# A nanobody against antibiotic biosynthesis monooxygenase

The starting design is a 115-residue nanobody (VHH) that sits against a mostly helical surface of its target, an antibiotic biosynthesis monooxygenase from Pseudomonadota.

Target sequence: MPGNTSKSQRIYRVDRFAVPISVRAEFLDRVRQTHEVLRTQPGFLQDMLLEQAAGNEHHIVTIVEWEDAAALAPAKVNVQAMQRKMNFDPQEFLAQNGIKAEIGNYLSI

Starting nanobody: QVQLQESGGGLVQAGGSLRLSCAASGSVSDNNLMTWYRQAPGKQREWVATMLTSGFLLYASSVEGRFTLSRDNAKNTVYLQMNSLKPEDTAVYYCNLFIDSRFYWGQGTQVTVSS

In silico complex, binder last:
């Protein structure tokens, strides 16, 4: 069972996306695949995928809670490994489809 | 509620093989995420391998090439075939299931690899 009572500080990765409706389904498939990998990683606590449906451009927010910042780099490596196996370039995908993204890491206060 | 039961652990000499099983019971859909972890005494839990809902298989670098995941859908069971075992593979192995936004854990099965 997971149990870690010794922590430095919780960190939250919050990504905000403005996603044209025409690519919403593929975008969410990619997000779900990424979050499956994140859920397996040491230090993962929980995630949440949120959507505001608004006409031709939906706003999607993804939130991942981590035990501390040390968990972030290993998780990123494994997400990138999955993306390579799937021949998927996330930066290219966002740019080609006009998806705007704002990415940030937040400390628990 | 879903319940998980690991089995197949035991004592094996270095270079040997074991197959671990994780059987799921209860209300189980096919859309689930199954992961193996391991924990040696005094160490943090280590991710070992995951079968994604898409069927893609991911392995930690320390076991890639030696361990293989497979699934028997009829039995709701996932297997971890462990070959070329090393003493550093000694740990309690835990199966984990993510379904319906909830994590379920098994009780663990001990694997001991002697030199």
């Amino acid at each position: 069972m997971p149990g870690n009572t010794s922590k430095s500080q919780r960190i939250y990765r919050v990504d905000r996306f403005a996603v044209p409706i025409s690519v919403r389904a593929e975008f969410l498939d990619r997000v779900r695949q990424t979050h499956e990998v994140l859920r397996t990683q040491p230090g993962f606590l929980q995630d949440m995928l949120l959507e505001q449906a608004a006409g031709n451009e939906h706003h999607i927010v993804t939130i991942v809670e981590w035990e501390d910042a040390a968990a972030l780099a290993p998780a990123k490596v494994n997400v990138q490994a999955m993306q390579r196996k799937m021949n998927f370039d996330p930066q290219e995908f966002l740019a080609q489809n006009g998806i705007k993204a704002e990415i940030g890491n937040y400390l628990s206060i | 509620q879903v319940q998980l039961q690991e089995s197949g652990g035991g004592l094996v000499q270095a270079g040997g093989s074991l197959r671990l099983s994780c059987a799921a019971s209860g209300s189980v859909s096919d859309n689930n995420l199954m992961t193996w972890y391991r924990q040696a005494p005094g160490k943090q839990r280590e991710w070992v391998a995951t079968m994604l809902t898409s069927g893609f298989l991911l392995y930690a670098s320390s076991v890639e090439g030696r361990f293989t995941l497979s699934r028997d859908n009829a039995k709701n069971t996932v297997y971890l075939q462990m070959n070329s075992l090393k003493p550093e593979d000694t740990a309690v192995y835990y199966c984990n299931l993510f379904i319906d936004s909830r994590f379920y854990w098994g009780q663990g099965t001990q694997v001991t690899v002697s030199s």

Residues are numbered sequentially along each chain, without an antibody scheme. Every structure and effect on binding here is computed, so each is a plausible guess rather than a measurement.

The binder's Thr35, Tyr37, Trp47 and Thr50 gather around target Thr40, with Tyr37 hydrogen-bonding to its backbone. Leu33 of CDR1 joins Leu52 and Thr53 of CDR2 at target Glu36, while binder Phe56 and Leu58 reach target Met86 and Met82, respectively. In CDR3, Phe98 and Phe103 lie against target Arg39. Each mutant is built from, and compared with, the incumbent, meaning the best design so far.

## CDR2 and CDR3

Does the L52K, T53K mutant show enhanced predicted affinity over the starting design?

No, predicted affinity is diminished. In the incumbent, binder Leu52 rests on target Glu36 and Val37, and binder Thr53 hydrogen-bonds to Glu36 through both backbone and side chain. Lysines might seem natural partners for a glutamate, but the mutant has no reliable pose. They may simply be too long and polar for this spot.

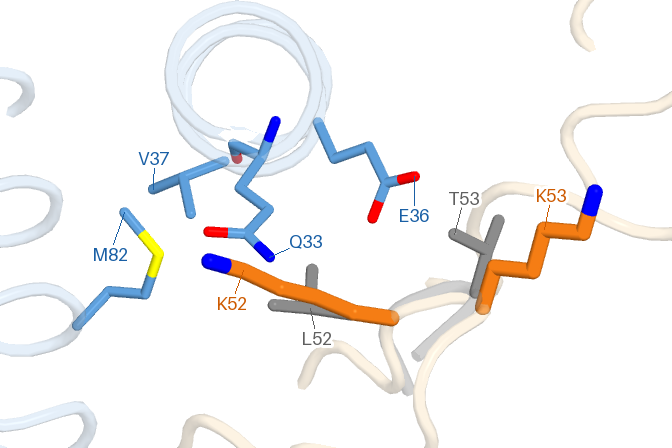
L52K and T53K, overlaid on the incumbent's pose, with old side chains gray, new ones orange, and target Gln33, Glu36, Val37 and Met82 blue. Dashes in these pictures mark polar contacts in a single prediction; the text counts only contacts that most of the models share.

Rank F98Y, F103K against the incumbent: which is predicted to bind more strongly?

The mutant appears far stronger in the prediction and becomes the incumbent. Both phenylalanines touch target Arg39 beforehand, and Phe103 also meets target Phe44. Now binder Tyr98 covers both residues, while Lys103 hydrogen-bonds to the Arg39 backbone. The pair plausibly works by keeping the aromatic packing and adding a polar bond, though neither mutation can be credited alone.

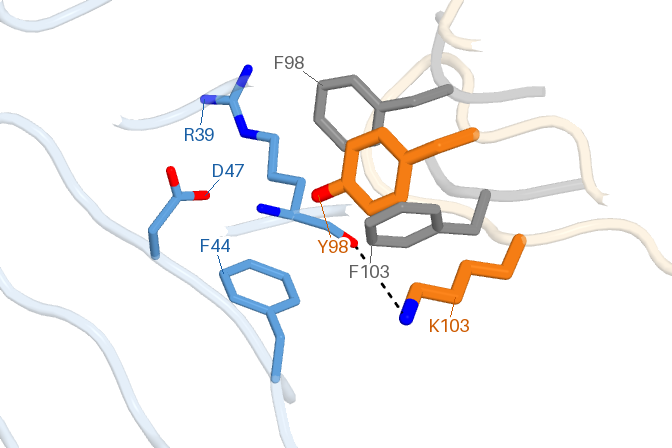
F98Y and F103K beside target Arg39, Phe44 and Asp47.

Judge the T53R, F56R mutant: does predicted binding drop?

Yes, predicted binding drops sharply. Binder Arg53 trades threonine's hydrogen bonds and packing at target Glu36 for a salt bridge, which brings its positive charge close to target Arg39. Binder Phe56 lies on target Lys85 and Met86, whereas Arg56 keeps only Met86. Repulsion and lost packing probably outweigh both the salt bridge and a new hydrogen bond from binder Lys103 to the backbone of target Gln41.

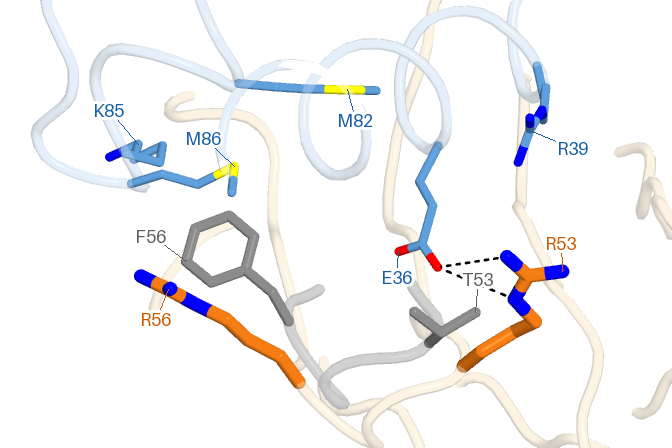
T53R and F56R with target Glu36, Arg39, Lys85 and Met86.

Is the T53N, Y98F mutant expected to have enhanced affinity?

No, its expected affinity is diminished. Binder Asn53 reproduces threonine's contacts with target Glu36, and Phe98 touches target Arg39 and Phe44 just as tyrosine does. The contacts therefore do not explain the loss, which could come from either mutation or both.

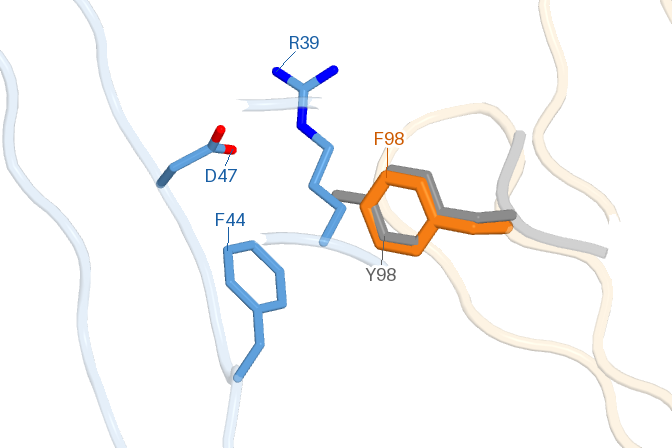
Y98F beside target Arg39, Phe44 and Asp47.

## The CDR2 leucines

Rank L52D, L58V against the incumbent: which has the stronger modelled binding?

The incumbent is modelled to bind far more strongly. Its Leu52 and Leu58 both touch target Val37, and also reach target Glu36 and Met82, respectively. The mutant cannot be placed with confidence. Aspartate would bring negative charge toward Glu36, and the shorter valine may cover the hydrophobic surface less well.

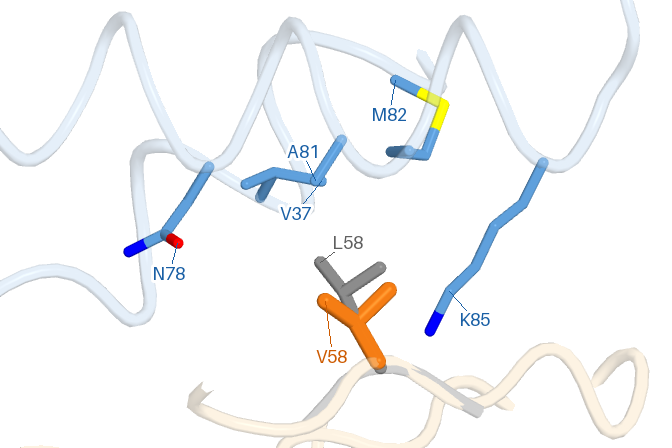
L58V, overlaid on the incumbent's pose, near target Val37, Ala81, Met82 and Lys85.

Judge the T53S, L58A mutant: does computed binding drop?

Yes, computed binding drops. Binder Ser53 retains the hydrogen bonds to target Glu36 but loses threonine's packing, and Ala58 gives up leucine's hold on target Val37 and Met82. Elsewhere, binder Tyr98 loses target Phe44, while binder Trp47 gains contacts with target Thr40 and Gln41. The result suggests that nonpolar contact matters even when hydrogen bonds survive.

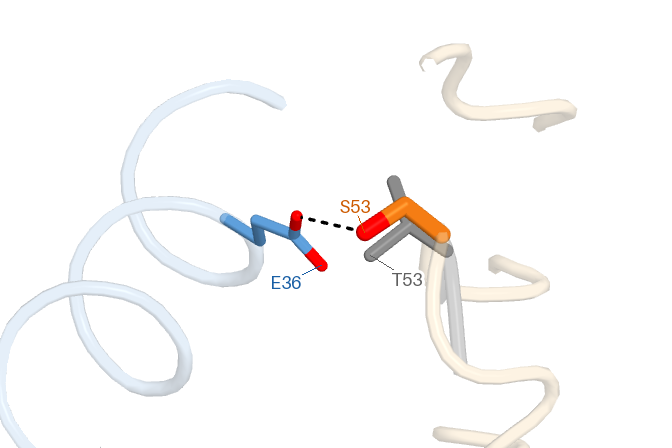
T53S beside target Glu36.

Does L52F, L58E enhance predicted affinity?

No, predicted affinity is greatly diminished. Binder Phe52 keeps target Glu36 but loses Val37, and Glu58 exchanges target Val37 and Met82 for a salt bridge with Lys85. The pose shifts: CDR3 gains hydrogen bonds to target Asp47 and Phe44, but binder Trp47 leaves target Asn78, and binder Phe56 and Glu64 lose Lys85. The new salt bridge thus only replaces that of Glu64, and the lost hydrophobic contact is probably costly.

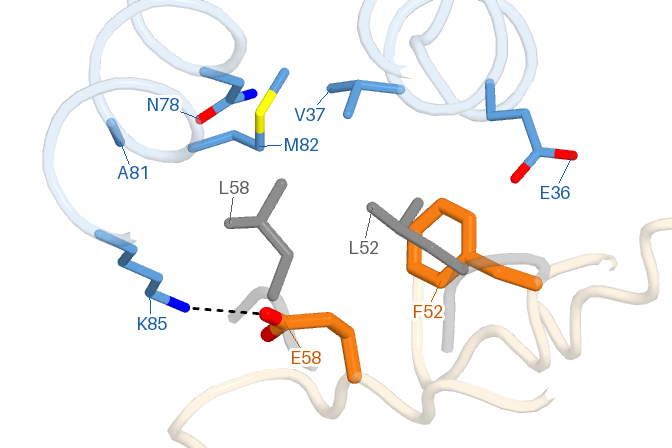
L52F and L58E with target Glu36, Val37, Met82 and Lys85.

## Around target Arg39 and Thr40

Rank L33Y, T50H against the incumbent: which is expected to bind more strongly?

The incumbent is, by a wide predicted margin. Its Leu33 touches target Glu36, Arg39 and Thr40, and its Thr50 also sits against Thr40. No dependable pose emerges for the mutant, perhaps because two rings crowd a space suited to smaller side chains.

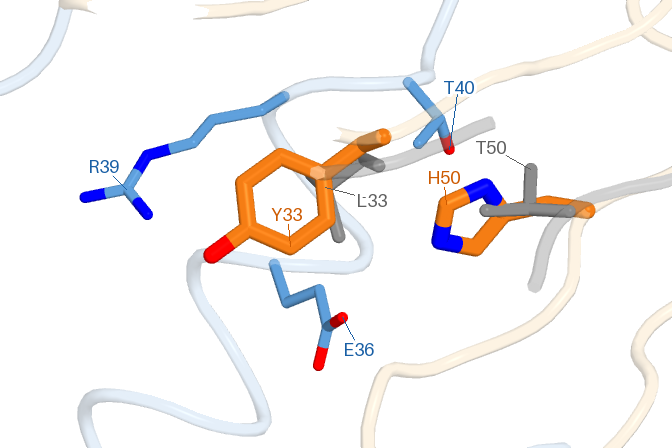
L33Y and T50H near target Glu36, Arg39 and Thr40.

Judge the Y98D, K103I mutant: does modelled binding drop?

Yes, modelled binding falls steeply, and the pose becomes uncertain. Binder Asp98 could in principle pair with target Arg39, but it lacks the ring that tyrosine lays against Arg39 and Phe44. Isoleucine's side chain cannot donate lysine's hydrogen bond to the Arg39 backbone. Either loss could contribute.

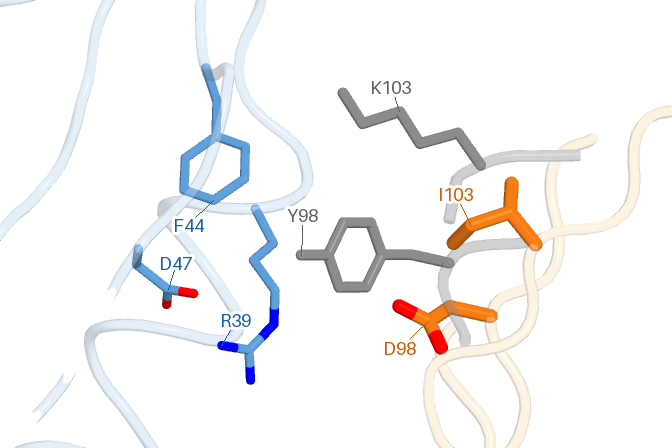
Y98D and K103I near target Arg39, Phe44 and Asp47.

Does the T50N, Y98N mutant show enhanced computed affinity?

No, computed affinity is much diminished. Binder Thr50 against target Thr40, and Tyr98 against target Arg39 and Phe44, both give way to small polar amides, leaving no trustworthy pose. This again fits a need for a ring at position 98, although the accompanying mutation prevents a firm conclusion.

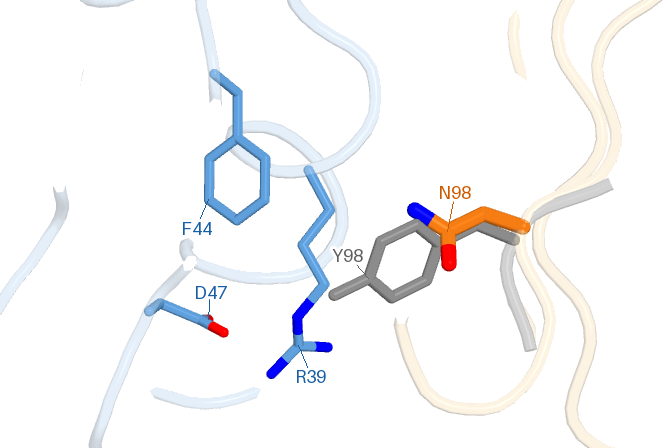
Y98N near target Arg39, Phe44 and Asp47.

## CDR1 and CDR2

Rank D30S, F56L against the incumbent: which is predicted to bind more strongly?

The mutant is predicted to be stronger, and both mutations carry forward. Binder Leu56 touches target Lys85 and Met86 as phenylalanine does, so a ring seems unnecessary there. Binder position 30 has no stable contact before or after. Leucine may fit better, or removing a negative charge may help, but the contacts do not say.

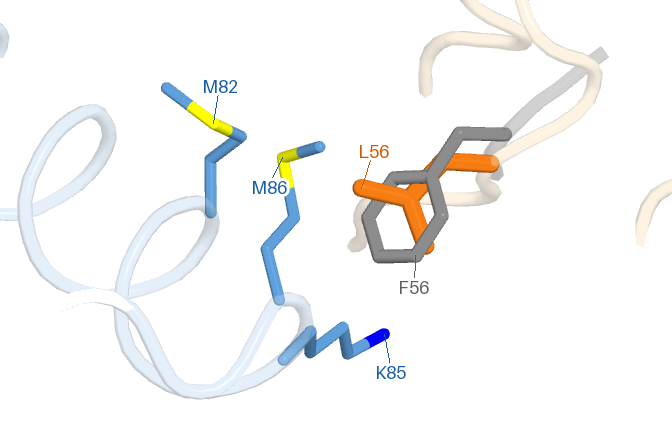
F56L beside target Met82, Lys85 and Met86.

Judge the T53H, L58W mutant: is binding expected to drop?

Yes, a large drop is expected. Bulky rings replace binder Thr53, which hydrogen-bonds to target Glu36, and Leu58, which rests on target Val37 and Met82. The mutant's placement is too uncertain to read contacts from, but crowding is a reasonable suspicion.

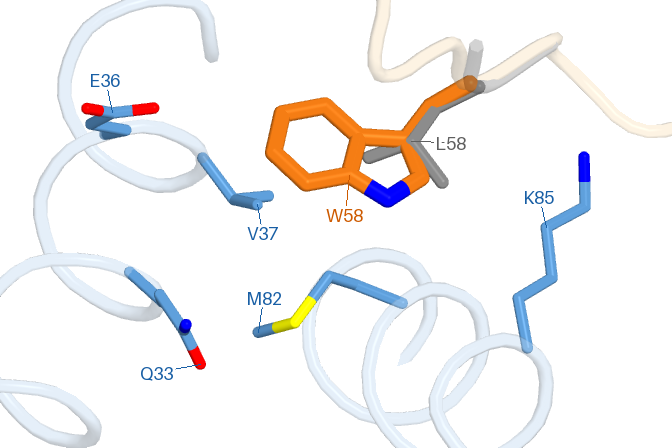
L58W, overlaid on the incumbent's pose, with target Glu36, Val37, Met82 and Lys85.

Does L33I, L52Y enhance modelled affinity?

No, modelled affinity is greatly diminished, and no convincing pose is found. In the incumbent both leucines touch target Glu36, with Leu52 also on Val37. Isoleucine moves the branch point, while tyrosine adds bulk and a hydroxyl. Lysine, aspartate, phenylalanine and tyrosine at binder position 52 all appear in losing mutants, suggesting a preference for leucine, though none is tested alone.

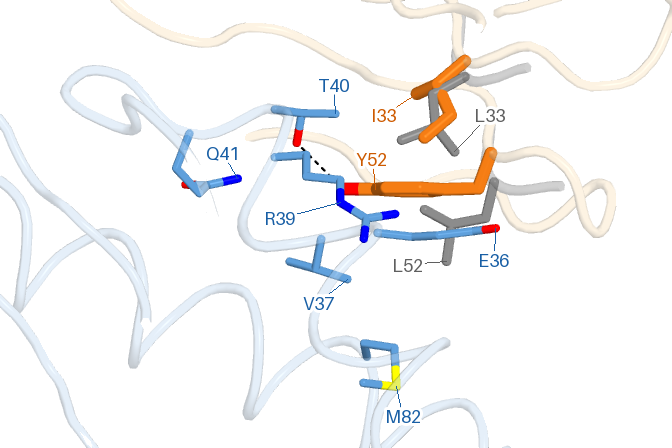
L52Y and L33I near target Glu36, Val37, Thr40 and Met82.

Rank N31K, M34P against the incumbent: which has the stronger computed binding?

The mutant's computed binding is stronger, and it becomes the incumbent. Neither binder position makes a lasting contact with the target before or after, so direct contacts cannot account for the gain. Proline restricts the backbone and might steady CDR1 beside Leu33, but that is conjecture, and the lysine could matter too.

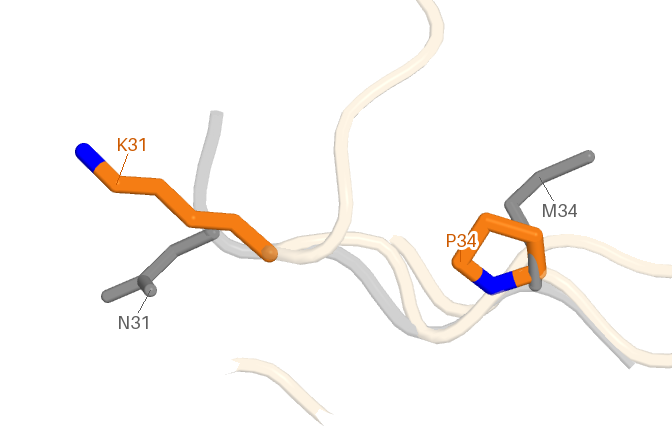
N31K and M34P, with no target residue near enough to draw.

Judge the V28I, S29T mutant: does predicted binding drop?

No, predicted binding holds about steady, and the incumbent stays. Each mutation adds a carbon to a CDR1 side chain that has no consistent contact with the target in either form, which may be why so little changes.

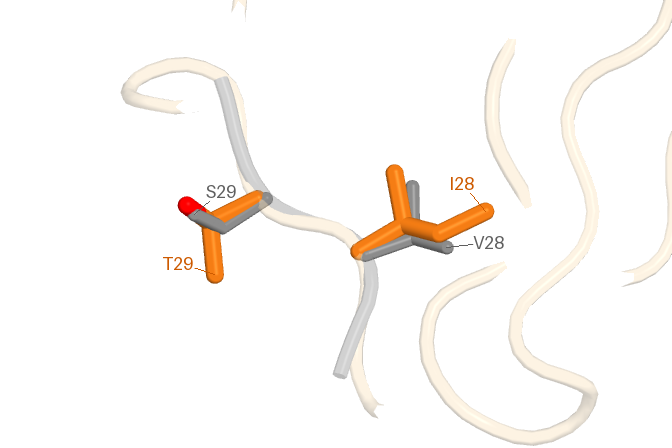
V28I and S29T, with no target residue near enough to draw.

Does the L33V, L58G mutant show enhanced predicted affinity?

No, predicted affinity is diminished. Binder Val33 keeps target Glu36 but loses Thr40. The incumbent's Leu58 spans target Val37, Ala81, Met82 and Lys85, whereas glycine only grazes Met82. Binder Leu52 and Leu56 pick up contact with Met82, and Trp47 gains a hydrogen bond to Thr40, apparently without making up for the lost packing.

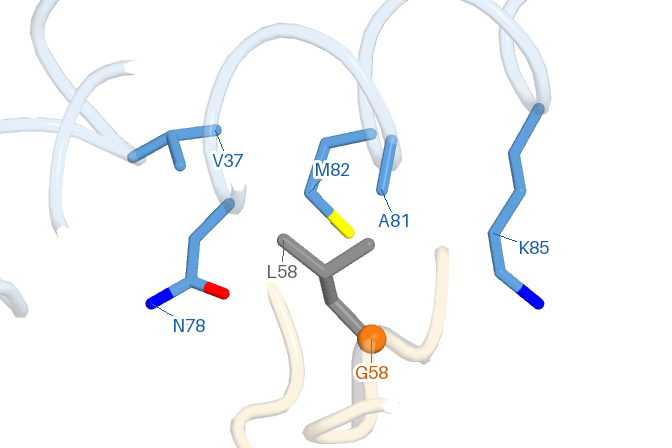
L58G near target Val37, Ala81, Met82 and Lys85.

## The whole interface

The best design carries D30S, N31K, M34P, F56L, F98Y and F103K. It is predicted to bind far better than the starting design, and its interface is modelled with confidence.

Final nanobody: QVQLQESGGGLVQAGGSLRLSCAASGSVSSKNLPTWYRQAPGKQREWVATMLTSGLLLYASSVEGRFTLSRDNAKNTVYLQMNSLKPEDTAVYYCNLYIDSRKYWGQGTQVTVSS

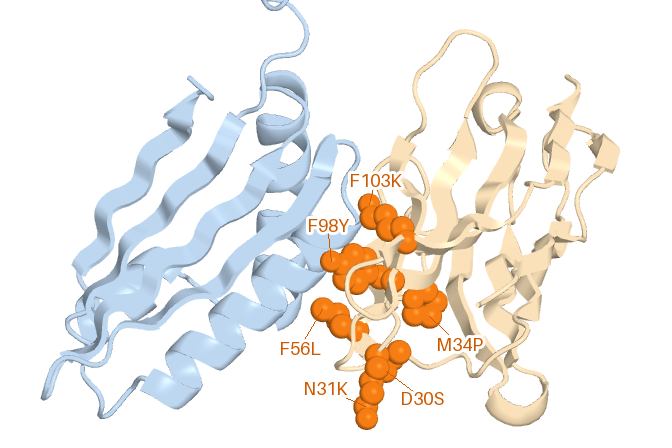
The final complex, with the target pale blue, the binder pale orange, and side chains that differ from the start as orange spheres.

Because the mutations come in pairs, preferences at single positions are inferences. The predictions favor medium-sized hydrophobic side chains along the target's helices: binder Leu33 on target Glu36 and Thr40, Leu52 on Glu36 and Val37, Leu56 on Lys85 and Met86, and Leu58 on the patch around Val37 and Met82. At binder position 53 they favor threonine, which both hydrogen-bonds to target Glu36 and packs against it. In CDR3 they favor Tyr98 against target Arg39, together with Lys103 bonding to that residue's backbone. Binder Ser30, Lys31 and Pro34 accompany predicted gains without steady contacts of their own.

Several unchanged residues complete the modelled interface. Binder Tyr37 and Thr50 hold target Thr40, binder Trp47 meets target Pro42 and Asn78, and target Lys85 forms a salt bridge with binder Glu64 and a hydrogen bond with the backbone of binder Leu57.

The predictions disfavor mutants that put charges at binder positions 52, 53, 56 or 58, even where a salt bridge forms. They also weigh against rings at 33, 50, 52, 53 or 58, against shortening Leu58, and against replacing the ring at 98 with a small polar side chain.